# A helical minibinder against a PPOX class F420-dependent oxidoreductase

The target is a PPOX class F420-dependent oxidoreductase from Actinomycetota, or possibly one domain of it.

Target sequence: MAISDDARTLLEQPLFASLATIGPDGHPQVTVVWLHVEGDHVVFNTAEGRAKHRNMAADPRVTILLLDPANGYRYAELRGTVAMTTEGGDAGIDALAQKYLGTDYPFQRDGEVRVQCLMSIDSEHWMG

The site spans strands, helices and loops. It includes nonpolar target residues such as Phe16, Trp34, Leu101 and Phe107, and the basic Arg50, Lys52 and Arg114. The 94-residue binder meets it with two helices and a loop.

Starting binder: SAAKRREERVIRILREKLAELRRQIAAGAPEAELEESFRQRRILFIMQFAAVVGVLRDAPPPGFRITPEIVALGGPEFRALYAEFQRLSREYGR

Backbone model:
Amino acid sequence: MAISDDARTLLEQPLFASLATIGPDGHPQVTVVWLHVEGDHVVFNTAEGRAKHRNMAADPRVTILLLDPANGYRYAELRGTVAMTTEGGDAGIDALAQKYLGTDYPFQRDGEVRVQCLMSIDSEHWMG
Amino acid sequence: SAAKRREERVIRILREKLAELRRQIAAGAPEAELEESFRQRRILFIMQFAAVVGVLRDAPPPGFRITPEIVALGGPEFRALYAEFQRLSREYGR
């Protein structure tokens, strides 16, 4: 589905968003990610071998919580599915680093494989 | 080493970004621009200190804080950059 104007406004900011993934026993794991928008996809990046990477590989359903930094009672829950690729993974983390740090990503470890995560939105719910 | 080369790269980036911040301040940059500049640099320091202690993933772990013990693990040039950033943050209320 298309990303709403209100959600785009939050996603354009350098938010530290909460990403929920489904763990192997069904227990949710929540981590912080950097986000930006490409078309109607919410885009984030991780590395091979992280728990969230393994979780999304086994079950691509994810939930993202976007808190409005100006009003803690205003937030959106985005549910969807993620497609992952290593193609363009380094360019992807550099693009996020430009948004969040104003520079290309300087922390990549030797041998680390970056994974671009494209989330398609299935539902959007607002509180506040 | 690869870790040392990464640290040297981050130091060069931080030196340049602190010089840029000082120029923005001297030019009387708008409050919103200064706020963003301090925020970006704060995130960089947090991530580099997390990398120094080996806990950096996609983000520092929850509850990560830069303690005096962690600062002491940084090299002298990195510590000096952090001290300068802290002085600017105090002086400009950020």

All structures and binding effects here are predicted by computation, not measured in a laboratory. Each mutant is compared with the parent sequence, the best design up to that point, and is discarded unless it improves on it. Mutated residues always belong to the binder, and the residues they contact belong to the target.

## 1. Positions 36 and 47

This mutant has alanine in place of Glu36 and glutamine in place of Met47, both in the second helix. Glu36 grazes target Pro14 and Lys99, while Met47 rests against Trp34, Leu101 and Phe107. The pair appears to impair predicted binding severely. No reliable complex emerges, possibly because a polar amide suits that oily patch poorly.

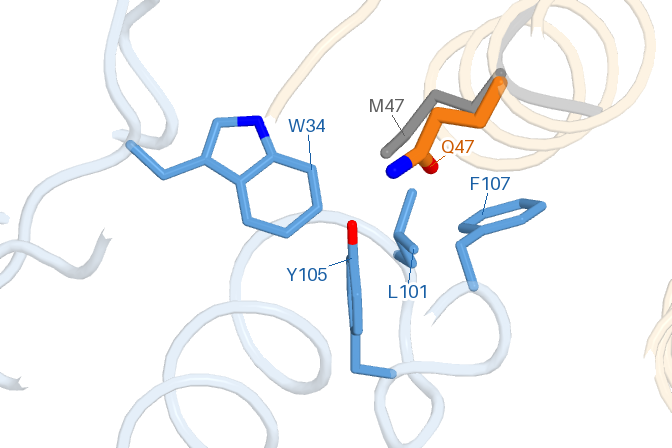
Glutamine (orange) in place of Met47 (gray), overlaid on the parent's pose, with target Trp34, Leu101 and Phe107 in blue. Here and below, any dashes link polar atoms that lie close in one sampled model; a bond that most other predictions lack is treated as absent in the text.

## 2. Positions 6 and 17

The first helix takes glutamine in place of Arg6, which lies against target Phe107 and Arg109, and methionine in place of Lys17, which hydrogen-bonds to the Leu101 backbone. With these mutations, predicted binding is likely to be much poorer. The binder cannot be placed with confidence. Methionine cannot donate lysine's hydrogen bond, though either change could be responsible.

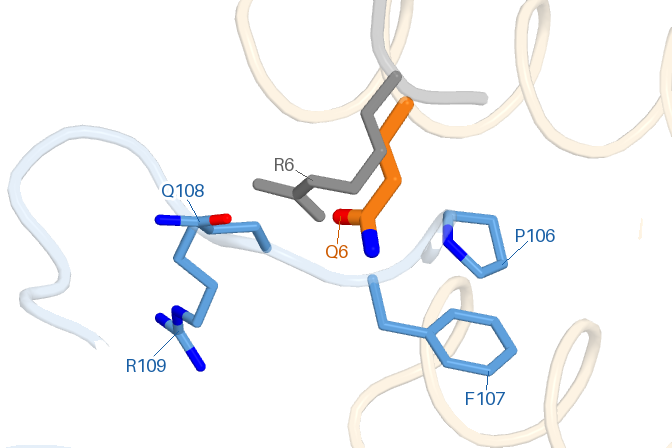
Glutamine in place of Arg6, with target Pro106, Phe107 and Arg109.

## 3. Positions 2 and 17

Methionine in place of Lys17 now comes with valine in place of Ala2, which touches target Asp110. The prediction: probably a far worse binder. Again the pose is unresolved, and the shared mutation points toward the lost hydrogen bond to Leu101.

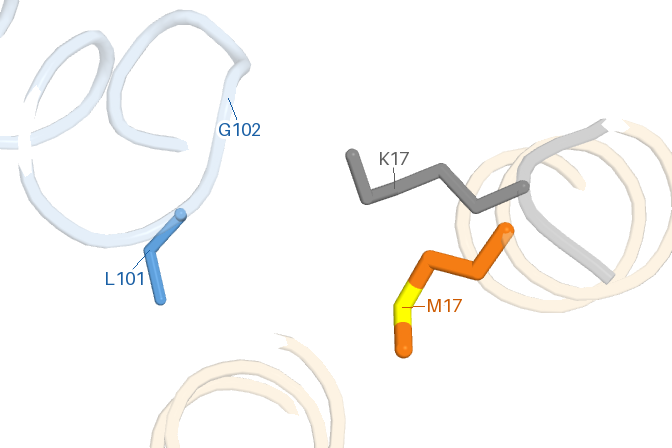
Methionine in place of Lys17, overlaid on the parent's pose, with target Leu101 and Gly102.

## 4. Positions 43 and 47

Here leucine stands in place of Ile43, which contacts target Phe16 and Leu101, and arginine in place of Met47. The combination appears to weaken modelled binding greatly. There is no dependable pose, but burying a charge among Met47's nonpolar partners is a plausible cost.

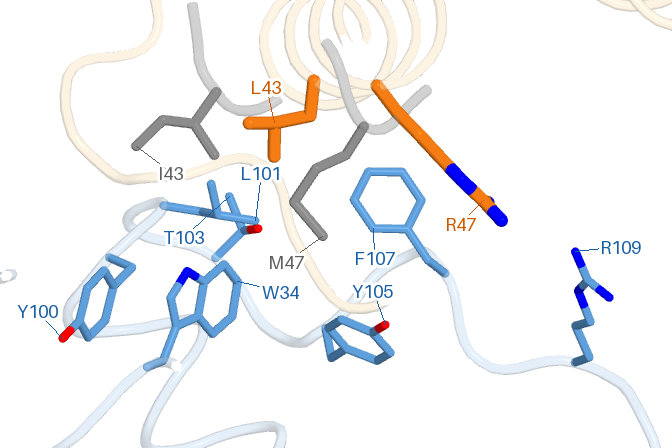
Leucine in place of Ile43 and arginine in place of Met47, with target Trp34, Leu101 and Phe107.

## 5. Positions 44 and 47

This mutant carries methionine in place of Leu44 and proline in place of Met47. Both original residues cover target Leu101 and Phe107. If these changes are made, binding is expected to be far poorer. No convincing complex forms. Proline lacks methionine's reach and may also distort the second helix.

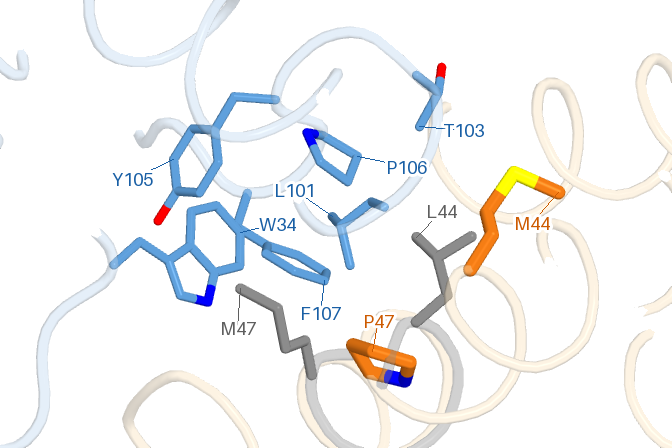
Methionine in place of Leu44 and proline in place of Met47, with target Trp34, Leu101 and Phe107.

## 6. Positions 4 and 8

The first helix receives glutamate in place of Lys4 and alanine in place of Glu8, neither of which has a lasting target contact. This is predicted to be a better binder, and it becomes the parent sequence. The new residues also stay clear of the target, and binder Arg6 now sits near the like charge of target Arg109. The contacts do not explain the gain, although both changes could stabilize the start of a helix.

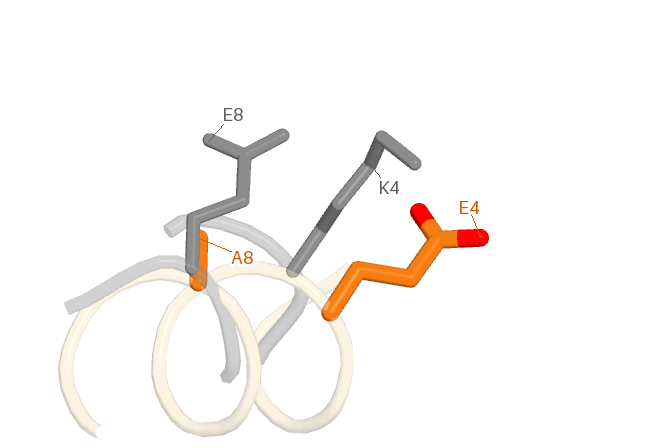
Glutamate in place of Lys4 and alanine in place of Glu8, with no target residue near enough to show.

## 7. Positions 9 and 44

The mutations are threonine in place of Arg9, which hydrogen-bonds to the target's Pro106 backbone, and phenylalanine in place of Leu44, which meets Leu101 and Phe107. Together they appear to damage predicted binding badly. The pose is uncertain. Threonine is probably too short to keep the bond, and the ring may crowd the interface.

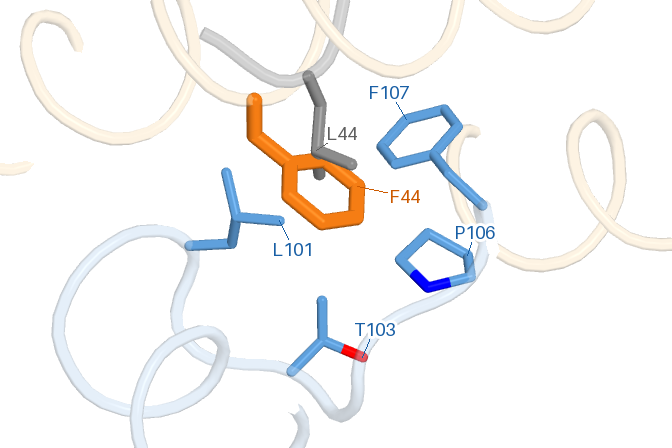
Phenylalanine in place of Leu44, overlaid on the parent's pose, with target Leu101, Pro106 and Phe107.

## 8. Positions 36 and 59

Methionine goes in place of Glu36, which brushes target Lys99, and leucine in place of the loop residue Ala59, which touches Val32 and Val33. With both, modelled binding is likely to be much poorer. The binder shifts: Met36 meets target Glu38, His41 and Leu118, and Leu59 meets His53, Met84 and Val115. Binder Lys17 and Asp58 lose their hydrogen bonds to Leu101 and Thr46, and the new contacts apparently do not compensate.

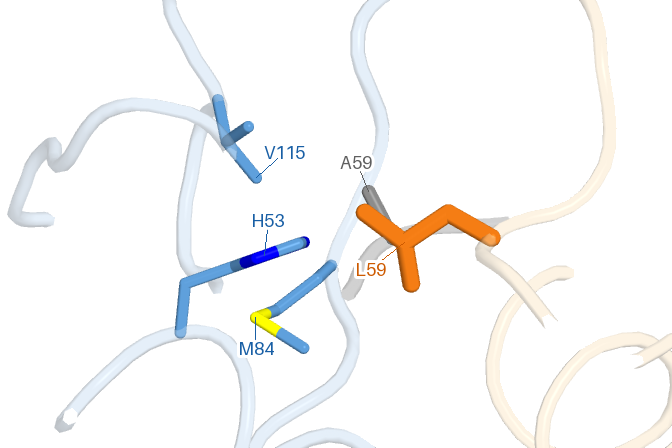
Leucine in place of Ala59, with the parent overlaid on the new pose, near target His53, Met84 and Val115.

## 9. Positions 40 and 62

This mutant has valine in place of Gln40, beside target Leu101, and isoleucine in place of Pro62, beside Val32. The computed verdict: probably a worse binder. Val40 keeps the Leu101 contact, while Ile62 meets Phe16 instead of Val32. Losing proline may loosen the loop, but the contacts give no clear cause.

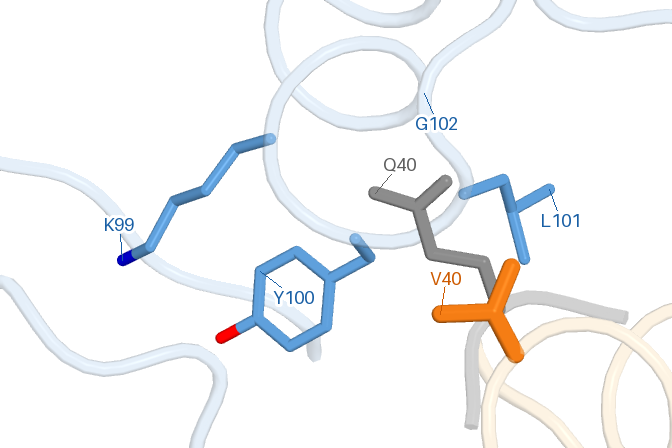
Valine in place of Gln40, with target Tyr100 and Leu101.

## 10. Positions 40 and 58

Methionine in place of Gln40 accompanies tyrosine in place of Asp58. That loop aspartate hydrogen-bonds to target Thr46 and forms salt bridges with Arg50, Lys52 and Arg114. The pair appears to impair predicted binding sharply. No trustworthy pose results, plausibly because a neutral ring cannot balance this positive cluster.

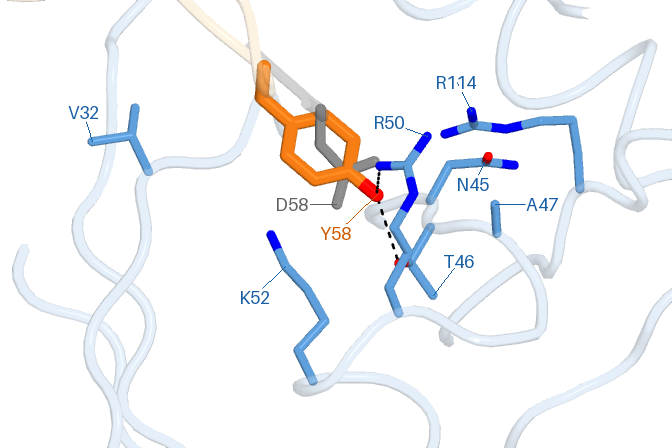
Tyrosine in place of Asp58, with target Thr46, Arg50, Lys52 and Arg114.

## 11. Positions 58 and 60

The loop takes threonine in place of the salt-bridging Asp58 and isoleucine in place of Pro60, which sits against target Phe16 and Trp34. If both are introduced, binding is expected to be far poorer. Thr58 only skims Val32 and Lys52, Ile60 keeps just Phe16, and binder Pro62 leaves Val32. Threonine is small, so missing charge explains the results at position 58 better than bulk does.

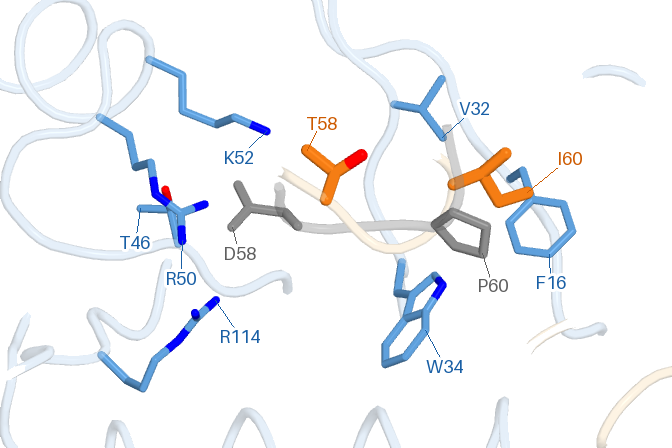
Threonine in place of Asp58 and isoleucine in place of Pro60, with target Phe16, Trp34, Arg50 and Lys52.

## 12. Positions 17 and 56

Methionine in place of Lys17, the partner of target Leu101, is paired with phenylalanine in place of Leu56, which touches Phe107. The prediction is a much weaker binder, without a settled pose. Methionine at 17 has fared just as badly in other pairings, so this says little about position 56.

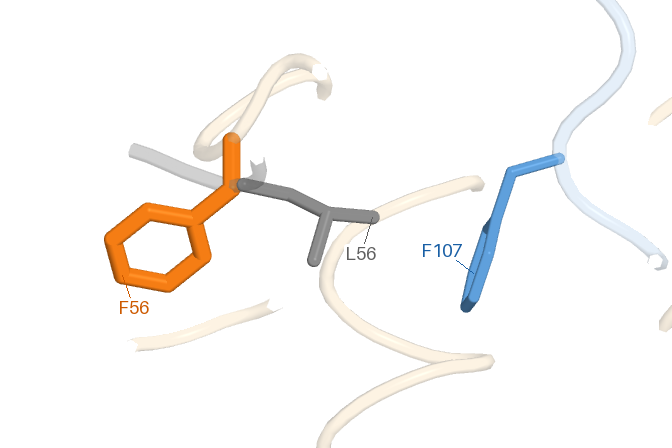
Phenylalanine in place of Leu56, with target Phe107.

## 13. Positions 41 and 57

This mutant has isoleucine in place of Arg41, which makes no regular target contact, and glutamate in place of Arg57, which lies against target Arg50. The mutations appear to improve predicted binding, and both enter the parent sequence. Glu57 stays against Arg50, adds a backbone hydrogen bond to it, and forms a salt bridge with Lys52. Ile41 makes no lasting contact. Reversing the charge beside a basic patch is the likelier cause, though it is not tested alone.

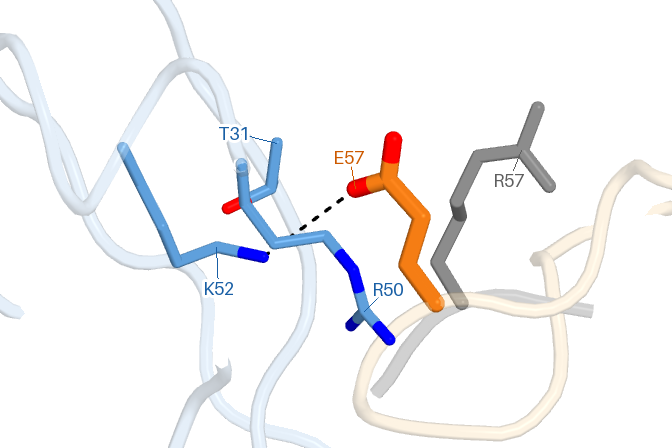
Glutamate in place of Arg57, with target Arg50 and Lys52.

## 14. Positions 43 and 59

Aspartate goes in place of Ile43, which contacts target Phe16 and Leu101, and tyrosine in place of Ala59, which now touches Val32, Val33 and Trp34. With these mutations, modelled binding is likely to be better, and the mutant becomes the parent sequence.

Tyr59 lies against Val33 and Trp34, reaches Ile93 and hydrogen-bonds to the Asn45 backbone. Asp43 only grazes its old partners. Binder Asp58 gives up Thr46 and Lys52, gains a backbone hydrogen bond with Tyr105 and approaches the like charge of Glu112. Tyrosine's combination of nonpolar surface and hydrogen bonding may outweigh the losses, but the two mutations are not separated.

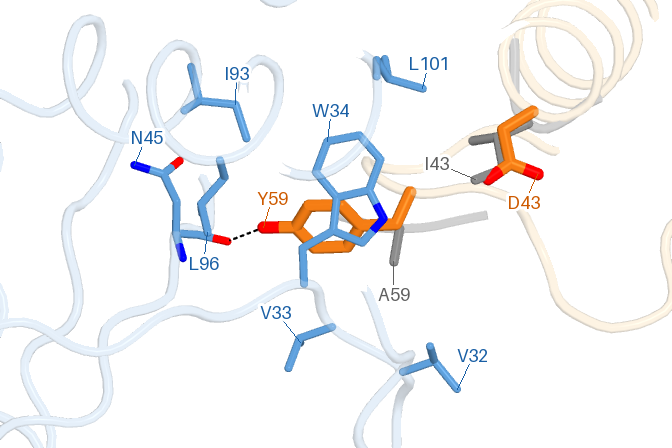
Tyrosine in place of Ala59 and aspartate in place of Ile43, with target Trp34, Asn45, Ile93 and Leu101.

## 15. Positions 59 and 60

The loop receives lysine in place of Tyr59, with its contacts from target Val33 to Ile93, and tyrosine in place of Pro60, which meets Phe16 and Trp34. The computed outcome: probably a worse binder. Lys59 retains only Trp34, and Tyr60 only Phe16. Moving the ring one position along apparently does not restore its interactions.

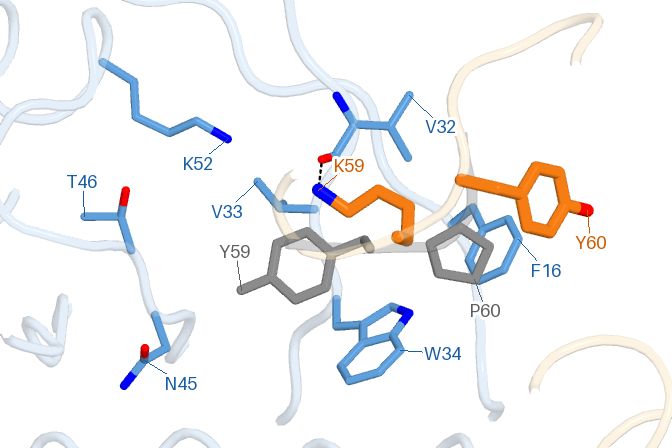
Lysine in place of Tyr59 and tyrosine in place of Pro60, with target Phe16, Val33, Trp34 and Asn45.

## 16. Positions 6 and 44

This mutant has lysine in place of Arg6 and phenylalanine in place of Leu44. Both original residues touch target Phe107, and Leu44 also meets Leu101. The pair appears to reduce predicted binding greatly. Lys6 bonds to the Gln108 backbone and forms a salt bridge with Asp110, while binder Arg5 loses its own. Phe44 adds Thr103 and Pro106, but binder Arg9 loses its hydrogen bond to Pro106. The larger ring may disturb how the first helix sits.

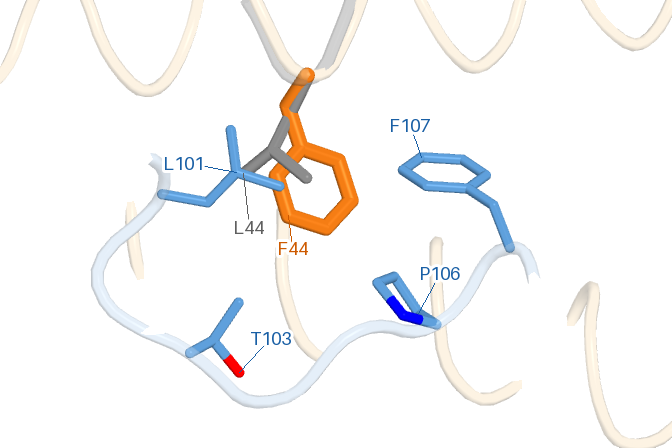
Phenylalanine in place of Leu44, with target Leu101, Thr103, Pro106 and Phe107.

## 17. Positions 44 and 58

Phenylalanine stands in place of both Leu44 and Asp58, the latter salt-bridged to target Arg50 and Arg114. If both are made, binding is expected to be much poorer. Phe44 spreads onto Thr103 and Pro106 as before, and Arg9's hydrogen bond again disappears. Phe58 makes no salt bridges and takes up Val33, Trp34 and Ile93. It seems to displace binder Tyr59, which loses Val33 and its bond to Asn45.

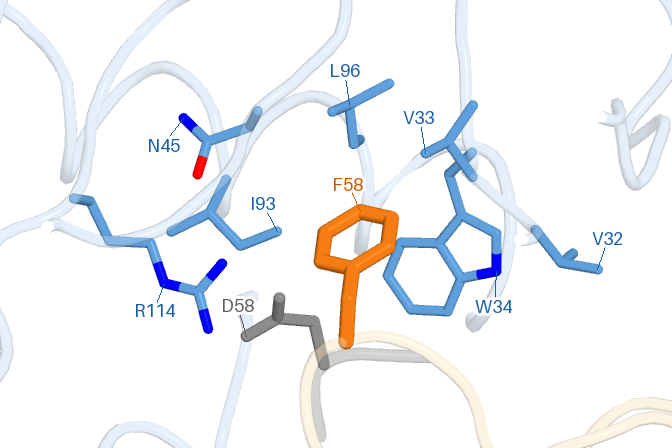
Phenylalanine in place of Asp58, with target Val33, Trp34, Ile93 and Arg114.

## 18. Positions 59 and 62

The mutations are leucine in place of Tyr59, the partner of target Asn45 and Ile93, and tyrosine in place of Pro62, which touches Val32. This is predicted to be a worse binder. Leu59 covers Val32, Val33 and Trp34 but misses Ile93 and the hydrogen bond, while Tyr62 finds no stable partner. Binder Arg39 and Pro60 also lose Pro14 and Phe16. Nonpolar character alone may be insufficient at 59.

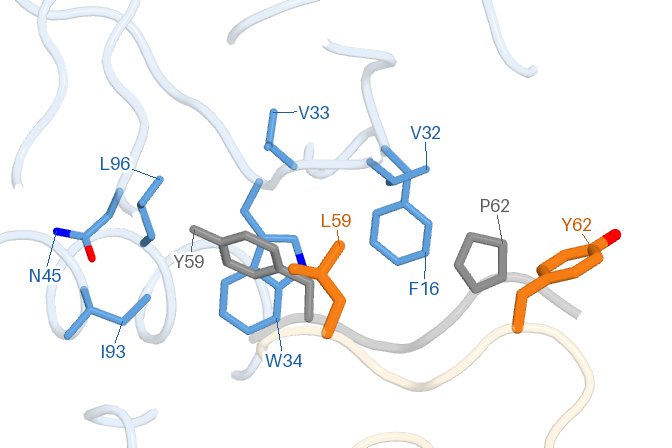
Leucine in place of Tyr59 and tyrosine in place of Pro62, with target Val32, Trp34, Asn45 and Ile93.

## 19. Positions 13 and 43

Phenylalanine goes in place of Ile13, which rests against target Thr103 and Pro106, and in place of Asp43, which brushes Phe16 and Leu101. These mutations appear to impair modelled binding severely. Phe13 keeps the same partners, and Phe43 contacts Trp34 and Leu101. Crowding is possible, but the contacts do not account for the drop.

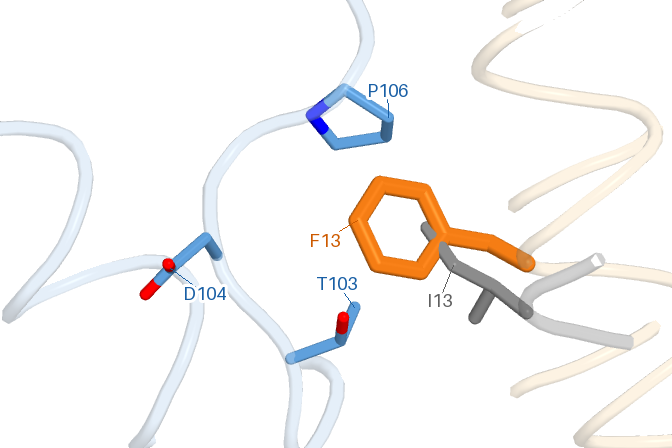
Phenylalanine in place of Ile13, with target Thr103 and Pro106.

## The resulting design and what the target favors

The best design is mutant 14, which carries Glu4, Ala8, Ile41, Asp43, Glu57 and Tyr59. It has a confidently modelled interface and is predicted to bind far better than the starting binder.

Final binder: SAAERREARVIRILREKLAELRRQIAAGAPEAELEESFRQIRDLFIMQFAAVVGVLEDYPPPGFRITPEIVALGGPEFRALYAEFQRLSREYGR

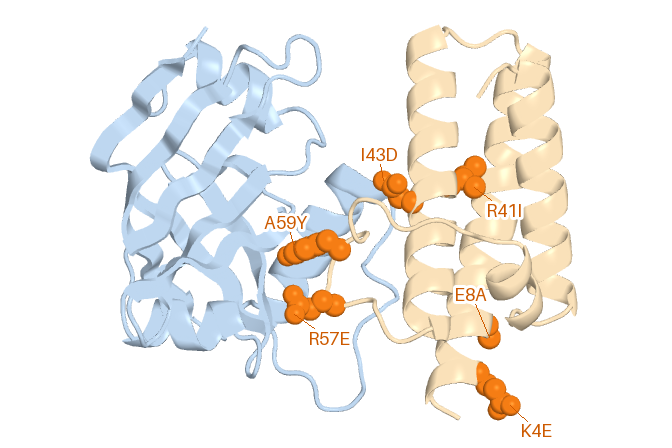
The final complex, with the target pale blue, the binder pale orange and side chains that differ from the start as orange spheres.

Because the mutations come in pairs, each positional preference is an inference. The predictions favor flexible or aliphatic cover over target Trp34, Leu101 and Phe107, supplied by binder Met47 and Leu44. Along the target's Leu101 to Pro106 stretch, they favor keeping binder Lys17 and Arg9 as long hydrogen-bond donors, with Val10 and Ile13 providing nonpolar contact.

In the binder's loop, they favor acids at 57 and 58, facing target Arg50, Lys52 and Arg114. They also favor tyrosine at 59, which reaches Ile93 and bonds to the Asn45 backbone, and prolines at 60 and 62, against Phe16, Trp34 and Val32.

The predictions argue against glutamine, arginine or proline at 47, phenylalanine at 44, methionine at 17 and neutral residues at 58. Extra nonpolar contact appears to be a poor trade when it costs a hydrogen bond or salt bridge.